Side-chain swaps in a minibinder against an archaeal universal stress protein

The target was a universal stress protein from Archaea.

Target sequence: MNILVPLLSGKEDNPEFIKAITTNGKKIILLQIVDKEFLTKTSTAMGEVMQNQALLTKVKKSIQAKKKKVEEITEWGTTIKKILSIAILQKVDKVFLVKQDNQFFGDILKAMKKEKIPYEIIEVKDEEKKEKGFNFLNKLNK

Starting binder sequence: NDNVEILVKIIKIFAAYVIRSDKDPREVARMSVENFRKVYGDEHIREAARIAQKLVEKIKDPTARRKAKELAKAIEEIASQ

Predicted starting complex, target first:
Amino acid sequence: MNILVPLLSGKEDNPEFIKAITTNGKKIILLQIVDKEFLTKTSTAMGEVMQNQALLTKVKKSIQAKKKKVEEITEWGTTIKKILSIAILQKVDKVFLVKQDNQFFGDILKAMKKEKIPYEIIEVKDEEKKEKGFNFLNKLNK
Amino acid sequence: NDNVEILVKIIKIFAAYVIRSDKDPREVARMSVENFRKVYGDEHIREAARIAQKLVEKIKDPTARRKAKELAKAIEEIASQ
């Protein structure tokens, strides 16, 4: 099964999610979308790109450790449109998503249902973030 | 090194931003290093910038190549200050 994994939730490195995609996927396509509004956004958009790229690298290594095929695609554009277009162009069998409780996630699911793109939603437990690295004052001066 | 690999990919994305916009590559570089320093050490930032400088030479369009090179050089320079 060829599967698409859009990096949306920030939790795609969760072990339960990695198990789900590596159990079901023979080839896994990791999709990072850089929003078209990046050109008009503040340094917050840069932070998002950095976080997603670090996440993508971690997820890719976890998949490779399971000896599965993994590819990465970076697309500029509208998130919903790019998920749909890449799923069709890459002829993926299913899209795997970490569950989110927000309107945007619901809109993505509606769009995939409308276009008859198969998907699976994996609910994962939240992990507490660990404070690492930089001194406390540097974190506060944002 | 994972940190350097990640940073190179991020610099490539920011280079695409600079190429597509009227933003000053040095200003984007300054903002980039400010953000990079929250997570990465200056040694990794400089090494990634050096790798990016080599990679941008493969860009065919001269204007895009110049903007991308200016960004990557500025990142290394700023991360040395």
């Amino acid at each position: 099964m060829n599967i698409l994994v859009p990096l949306l939730s920030g939790k795609e490195d969760n072990p339960e999610f990695i198990k789900a995609i590596t159990t079901n996927g023979k080839k896994i396509i990791l999709l990072q979308i850089v929003d078209k509004e990046f050109l008009t956004k503040t340094s917050t958009a840069m932070g998002e790109v950095m976080q997603n790229q670090a996440l993508l690298t971690k997820v890719k290594k976890s998949i490779q450790a399971k000896k599965k095929k993994v590819e990465e695609i970076t697309e500029w554009g509208t998130t919903i449109k790019k998920i749909l277009s890449i799923a069709i162009l890459q002829k993926v069998d299913k899209v795997f998503l970490v569950k989110q409780d927000n309107q945007f996630f619901g809109d993505i699911l509606k769009a995939m249902k409308k276009e008859k793109i198969p998907y699976e939603i994996i609910e994962v437990k939240d992990e507490e973030k660990k404070e690492k690295g930089f001194n406390f004052l540097n974190k506060l001066n944002k | 090194n994972d940190n350097v690999e990640i940073l190179v990919k991020i610099i490539k994305i920011f280079a695409a931003y600079v190429i597509r916009s009227d933003k000053d590559p040095r200003e984007v570089a300054r903002m980039s290093v400010e953000n990079f320093r929250k997570v990465y050490g200056d040694e990794h930032i400089r090494e990634a910038a050096r790798i990016a400088q080599k990679l941008v030479e493969k860009i065919k369009d001269p204007t895009a190549r110049r903007k991308a090179k200016e960004l990557a050089k500025a990142i290394e320079e700023i991360a040395s200050q």

All structures and binding effects described here were computed, and none should be taken as an experimental finding.

1. Y17F with N35D was predicted to render the binder far less potent than the starting design, which served as the reference. In helix 1, Y17 had rested against target F38, L39 and W76, while N35 in helix 2 had grazed target S43, M46, G47 and M50. The mutant could not be placed reliably, so the loss of a hydroxyl could not be separated from the addition of a charge.

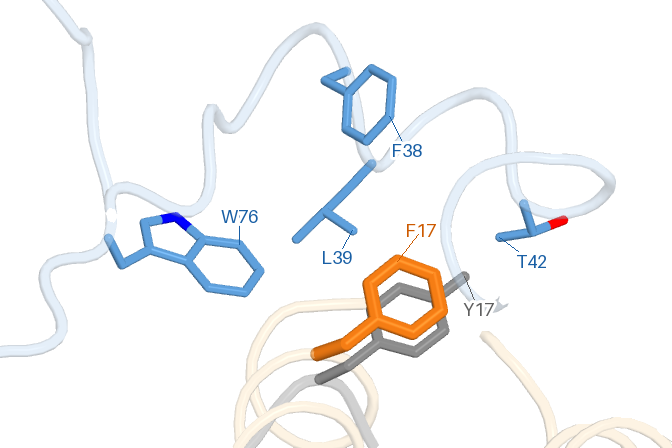
Y17F beside target F38, L39, T42 and W76, with the old side chain in gray, the new one in orange and target residues in blue. Only one of the repeated predictions is pictured each time, with dashes for its possible hydrogen bonds; only those that persist from model to model count as bonds in the text.

2. Under Y17R, R20N and R37I, the modelled interface became much weaker. Binder Y17 and R20 had both lain against target W76, whereas R37 had no lasting contact. No dependable binding geometry emerged. Replacing an aromatic ring with a charged chain and shortening its neighbour may have left W76 poorly covered.

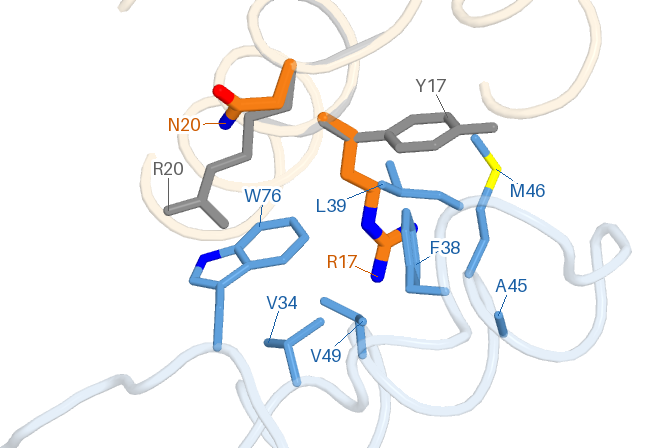
Y17R and R20N overlaid on the earlier design's pose, near target F38, L39 and W76.

3. The A16E, S21A mutant was predicted to bind better and became the reference. Binder E16 met target W76 as alanine had, perhaps offering the ring more surface, and position 21 now brushed target K36 instead of L39. Binder F14 and Y17 left target F38, but I13 reached target V34, and Y17 gained contact with target K36 and a hydrogen bond to the backbone of target T40. This reseating of helix 1 may explain the gain, which neither swap could claim alone.

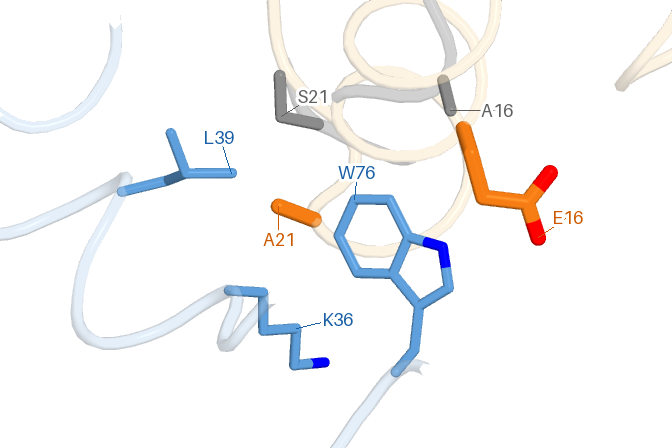
A16E and S21A with target K36, L39 and W76.

4. For the K67R mutant, predicted binding was about the same, and the reference was kept. Neither lysine nor arginine at this helix 4 position engaged the target consistently, and the swap preserved the positive charge.

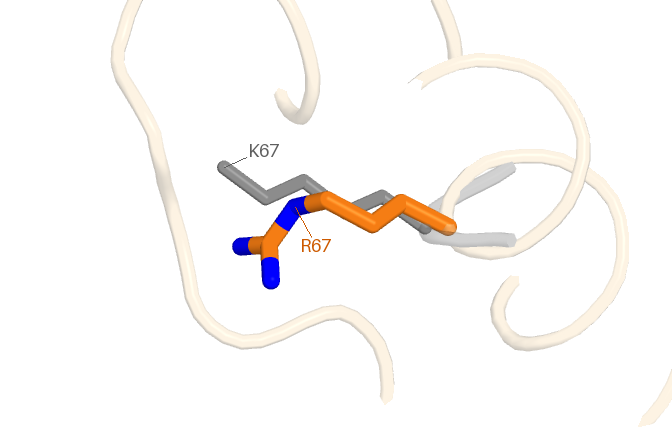
K67R, with no target residue near enough to draw.

5. What D2G, F36Y and V39A did to predicted binding was to reduce it sharply. Binder D2 had formed a salt bridge with target K61, and F36 and V39 in helix 2 had leaned on target M50. The mutant's position on the target was uncertain. Removing the acid, adding a hydroxyl beside the methionine or shrinking the valine could each have contributed.

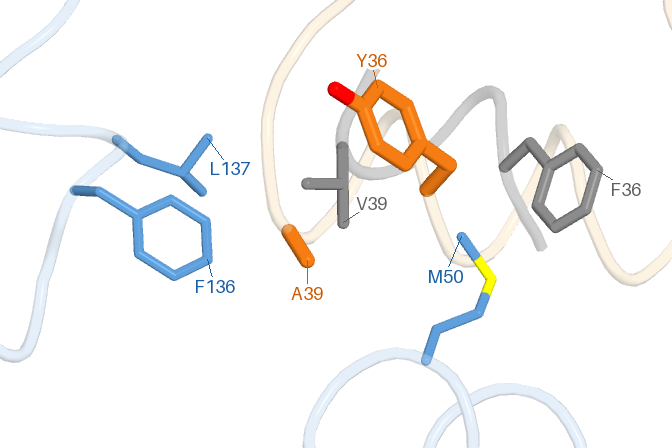
F36Y and V39A with target M50, F136 and L137.

6. I10W, N35A and F36W together were expected to make the binder much less potent. Binder I10 had sat against target M50 and Q53, with F36 also on M50 and N35 at its fringe. No trustworthy complex was obtained. Two tryptophans plausibly overcrowded the space around the methionine.

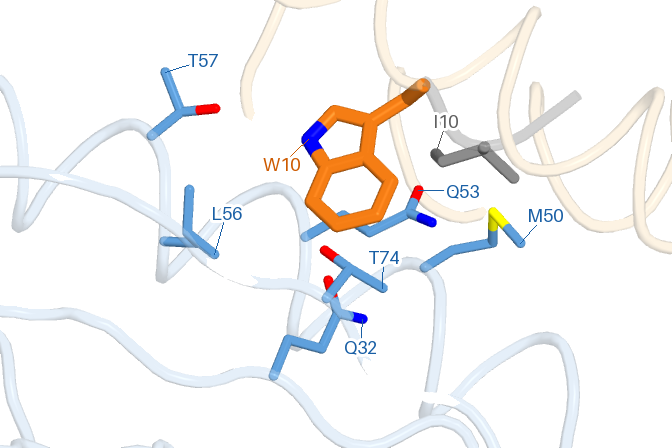
I10W among target Q32, M50, Q53, L56, T57 and T74.

7. With F14A and F36V, the computed interface weakened greatly. Binder F14 had covered target M46 and V49, and F36 had covered target M50. The mutant found no convincing placement, probably because the smaller side chains stripped away much of the nonpolar surface facing this target helix.

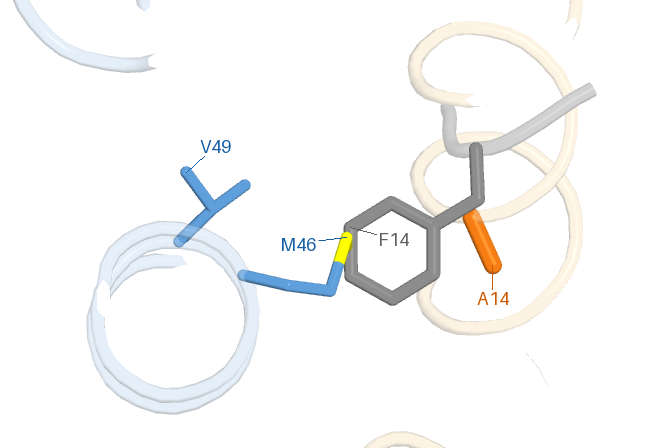
F14A with target M46 and V49.

8. The N3R, A21P, M31V mutant was predicted to bind far worse. Binder N3 had stayed largely clear of the target, A21 had skimmed target K36, and M31 in helix 2 had lain on target M46. The complex could not be modelled with confidence. Proline may have disturbed helix 1, or valine may have been too short to reach M46.

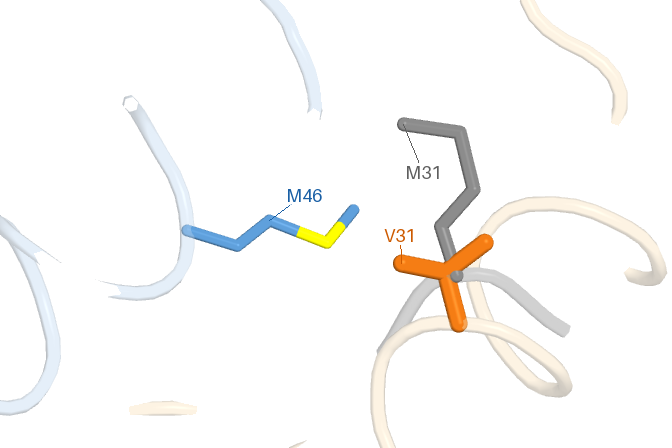
M31V with target M46.

9. For E16L, V28Y and V39A, the modelled interface bound much worse. Binder E16 had adjoined target W76, V28 had just reached target M46, and V39 had touched target M50. With no reliable structure, the cause stayed open: candidates included the lost charge, crowding by tyrosine and a gap left by alanine.

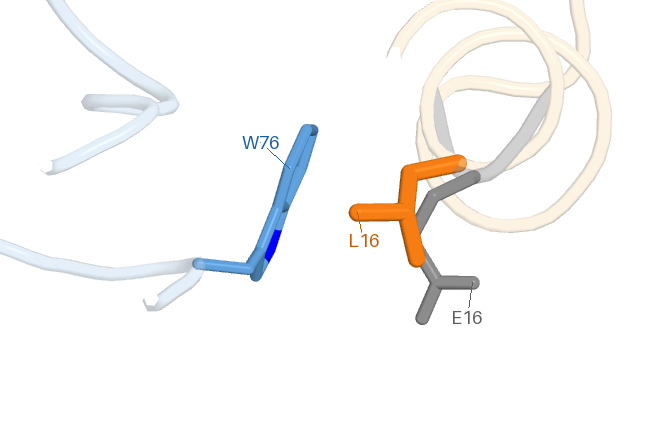
E16L with target W76.

10. What M31K did to predicted binding was to improve it, and it was carried into the reference. Lysine lay against target M46 just as methionine had, so the contacts did not explain the gain. One possibility is that its long, unbranched stem preserved the nonpolar contact while its charged tip suited the surrounding water.

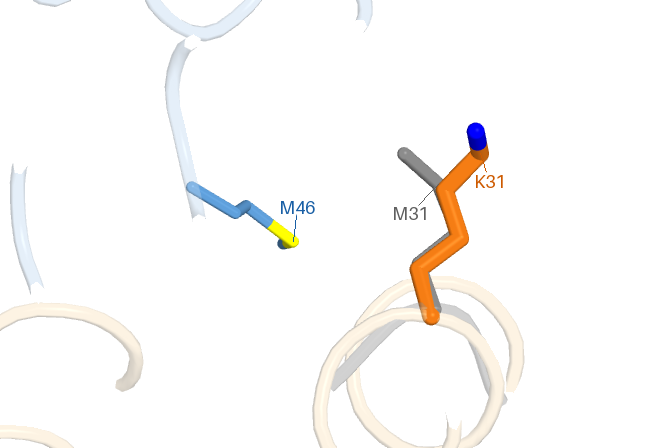
M31K with target M46.

11. S32G with K38R was predicted to leave the binder far less potent. Binder position 32 only grazed target M46 before and after, and position 38 remained disengaged. The contacts thus offered no explanation, although glycine, which favors helices poorly, may have loosened helix 2.

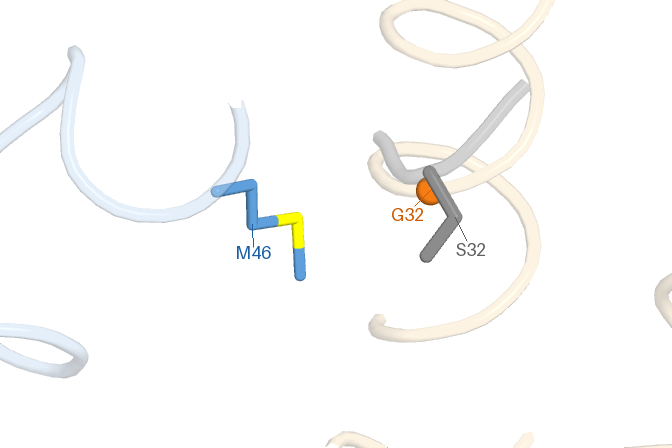
S32G with target M46.

12. Under F36V and Y40R, the predicted interface became much weaker. Both binder residues had rested on target M50. V36 still did, but R40, in the loop after helix 2, no longer held any contact. Binder F14 and N35 newly met M50, yet this apparently did not make up for the two aromatic rings.

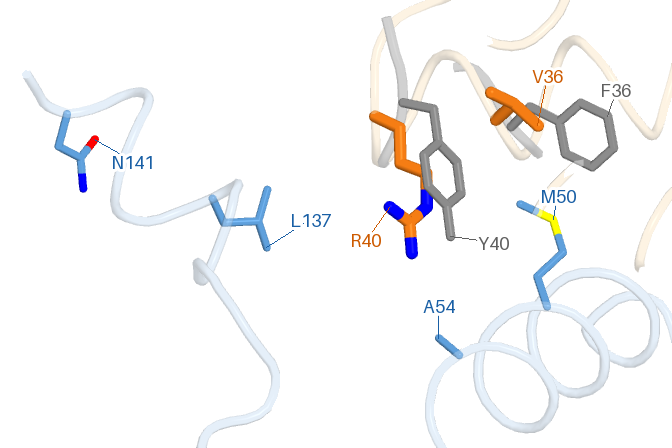
Y40R and F36V with target M50, A54, L137 and N141.

13. The N3Q, E5F, Y17R mutant was expected to bind far worse, and its placement was unresolved. Binder N3 had been uninvolved, but E5 had formed a salt bridge with target K61, which phenylalanine cannot do. Y17 had contacted target K36, L39 and W76 and hydrogen-bonded to target T40, including its backbone. Arginine was probably a poor substitute for a rigid ring that holds a hydroxyl in place, though this swap was not tested alone.

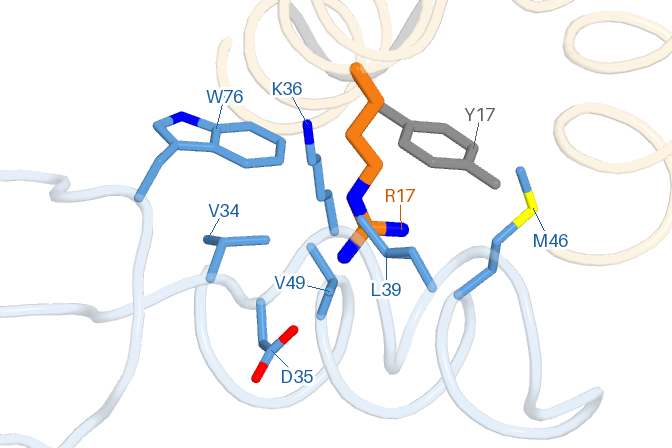
Y17R overlaid on the earlier design's pose, near target V34, K36, L39 and W76.

14. For the G41S mutant, the computed interface bound much worse. Neither residue at this binder loop position engaged the target, yet distant binder Y17 lost its hydrogen bond to the backbone of target T40. Glycine permits backbone angles that other residues resist, so serine may have altered the turn and with it the seating of the binder.

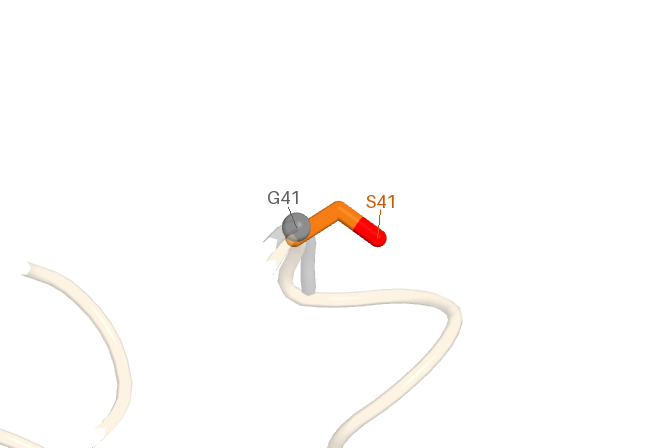
G41S, with no target residue within drawing range.

15. The effect of I13Y and E16F on predicted binding was a steep reduction. Binder I13 had fitted among target V34, V49 and W76, with E16 also against W76. No credible arrangement was found for the mutant. The added rings may have been too bulky for a site already occupied by the target's tryptophan.

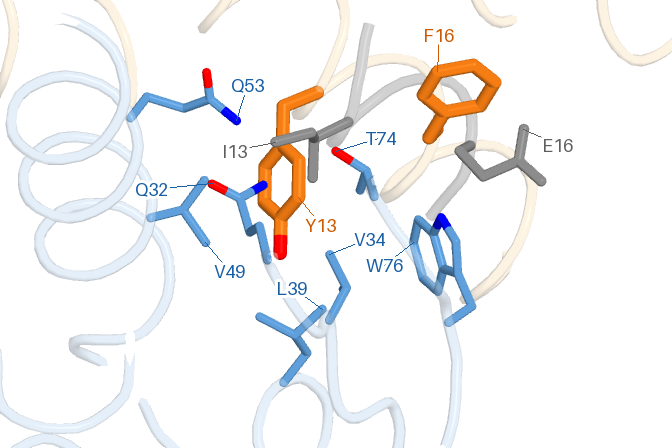
I13Y and E16F with target V34, V49, T74 and W76.

16. I6A, I10V and E16L were predicted to render the binder much less potent. Binder I6 had pressed against target A54 and T57, whereas A6 only skimmed target Q53 and T57. V10 kept target M50 and Q53, and L16 kept target W76. Binder Y17 gained a hydrogen bond to the backbone of target L39, and A21 settled against target K36. Thinner packing at position 6 was the visible cost, but the other swaps may also have mattered.

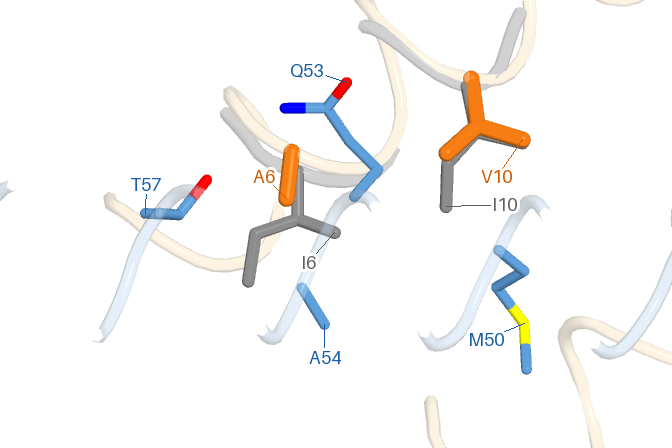
I10V and I6A with target M50, Q53, A54 and T57.

17. Under I6V, I10T and V56A, the modelled interface became stronger, and all three entered the reference. Binder V6 retained target A54 and T57 and added Q53, while T10 kept target M50 but released Q53. Position 56 in helix 3 remained off the interface. Binder A21 also closed on target K36, and N35 on target G47. Modest trimming may have let the helices sit closer while valine preserved the packing that alanine had lost, but no swap was isolated.

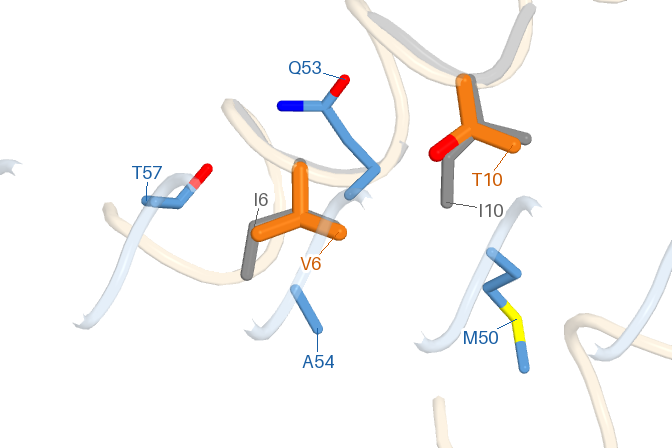
I6V and I10T with target M50, Q53, A54 and T57.

18. The F36I mutant was predicted to bind far worse than the reference. Isoleucine scarcely reached target M50, where phenylalanine had made firm contact. Although binder I13 picked up target Q53, Y17 lost target K36 and W76, and N35 lost target G47. This lone swap suggested that hydrophobicity was not enough: the ring's reach and flat face seemed to steady the wider interface.

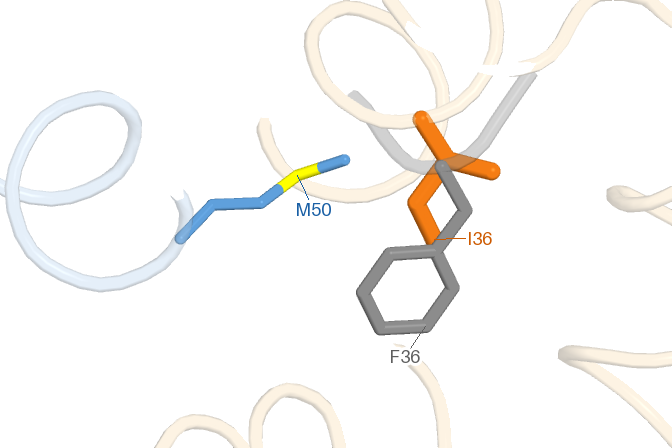
F36I with target M50.

19. For R20V and Y40M, the predicted interface bound much worse, and the reference stood. Binder R20 had lain along target W76, but V20 merely brushed target K36. M40 abandoned target M50 for L137 near the target's C-terminus, where binder N3 also met L140. Binder Y17 lost target K36, and N35 lost target G47. The new peripheral contacts apparently could not replace the cover over W76 and M50.

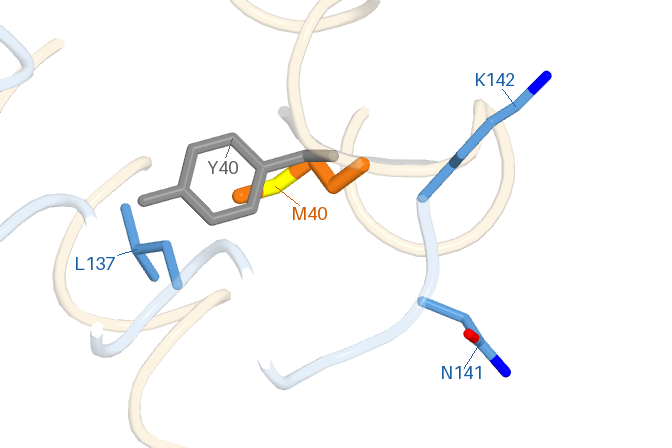
Y40M with target L137, N141 and K142, the old binder overlaid on the new pose.

The best design was mutant 17, which carried I6V, I10T, A16E, S21A, M31K and V56A and was predicted to bind far better than the starting design, with a confidently modelled interface.

Final binder sequence: NDNVEVLVKTIKIFAEYVIRADKDPREVARKSVENFRKVYGDEHIREAARIAQKLAEKIKDPTARRKAKELAKAIEEIASQ

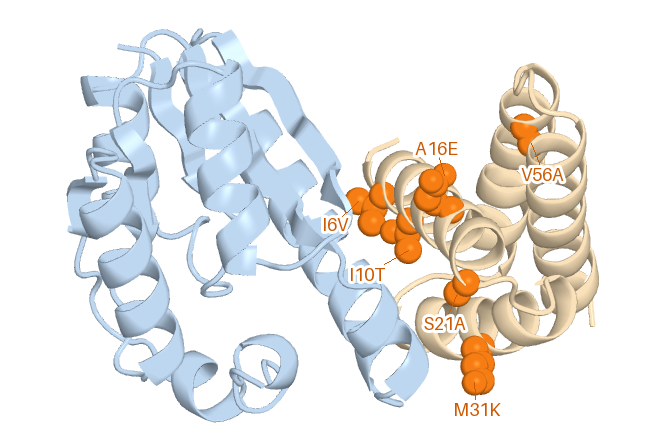
The whole final complex, with the target in pale blue, the binder in pale orange and side chains that differ from the start as orange spheres.

For this target, the predictions favored a binder that covered two neighbouring nonpolar patches. At target M46, V49 and M50, they favored aromatic binder residues F14, F36 and Y40, flanked by a small T10, by N35 and by the long stem of K31. Around target W76, they favored a compact hydrophobic I13, long chains at E16 and R20, and tyrosine at 17, which also hydrogen-bonded to target L39 and T40. Toward the start of helix 1, binder V6 suited target Q53, A54 and T57, acidic D2 and E5 paired with target K61, and K9 paired with target E72 despite lying near target K60.

The predictions argued most directly against replacing binder F36 with isoleucine or loop G41 with serine, since each swap was tested alone. Evidence from combined swaps also disfavored large rings at binder positions 10, 13 and 16, alanine at 6 or 14, glycine at 32, and the loss of Y17, R20 or Y40.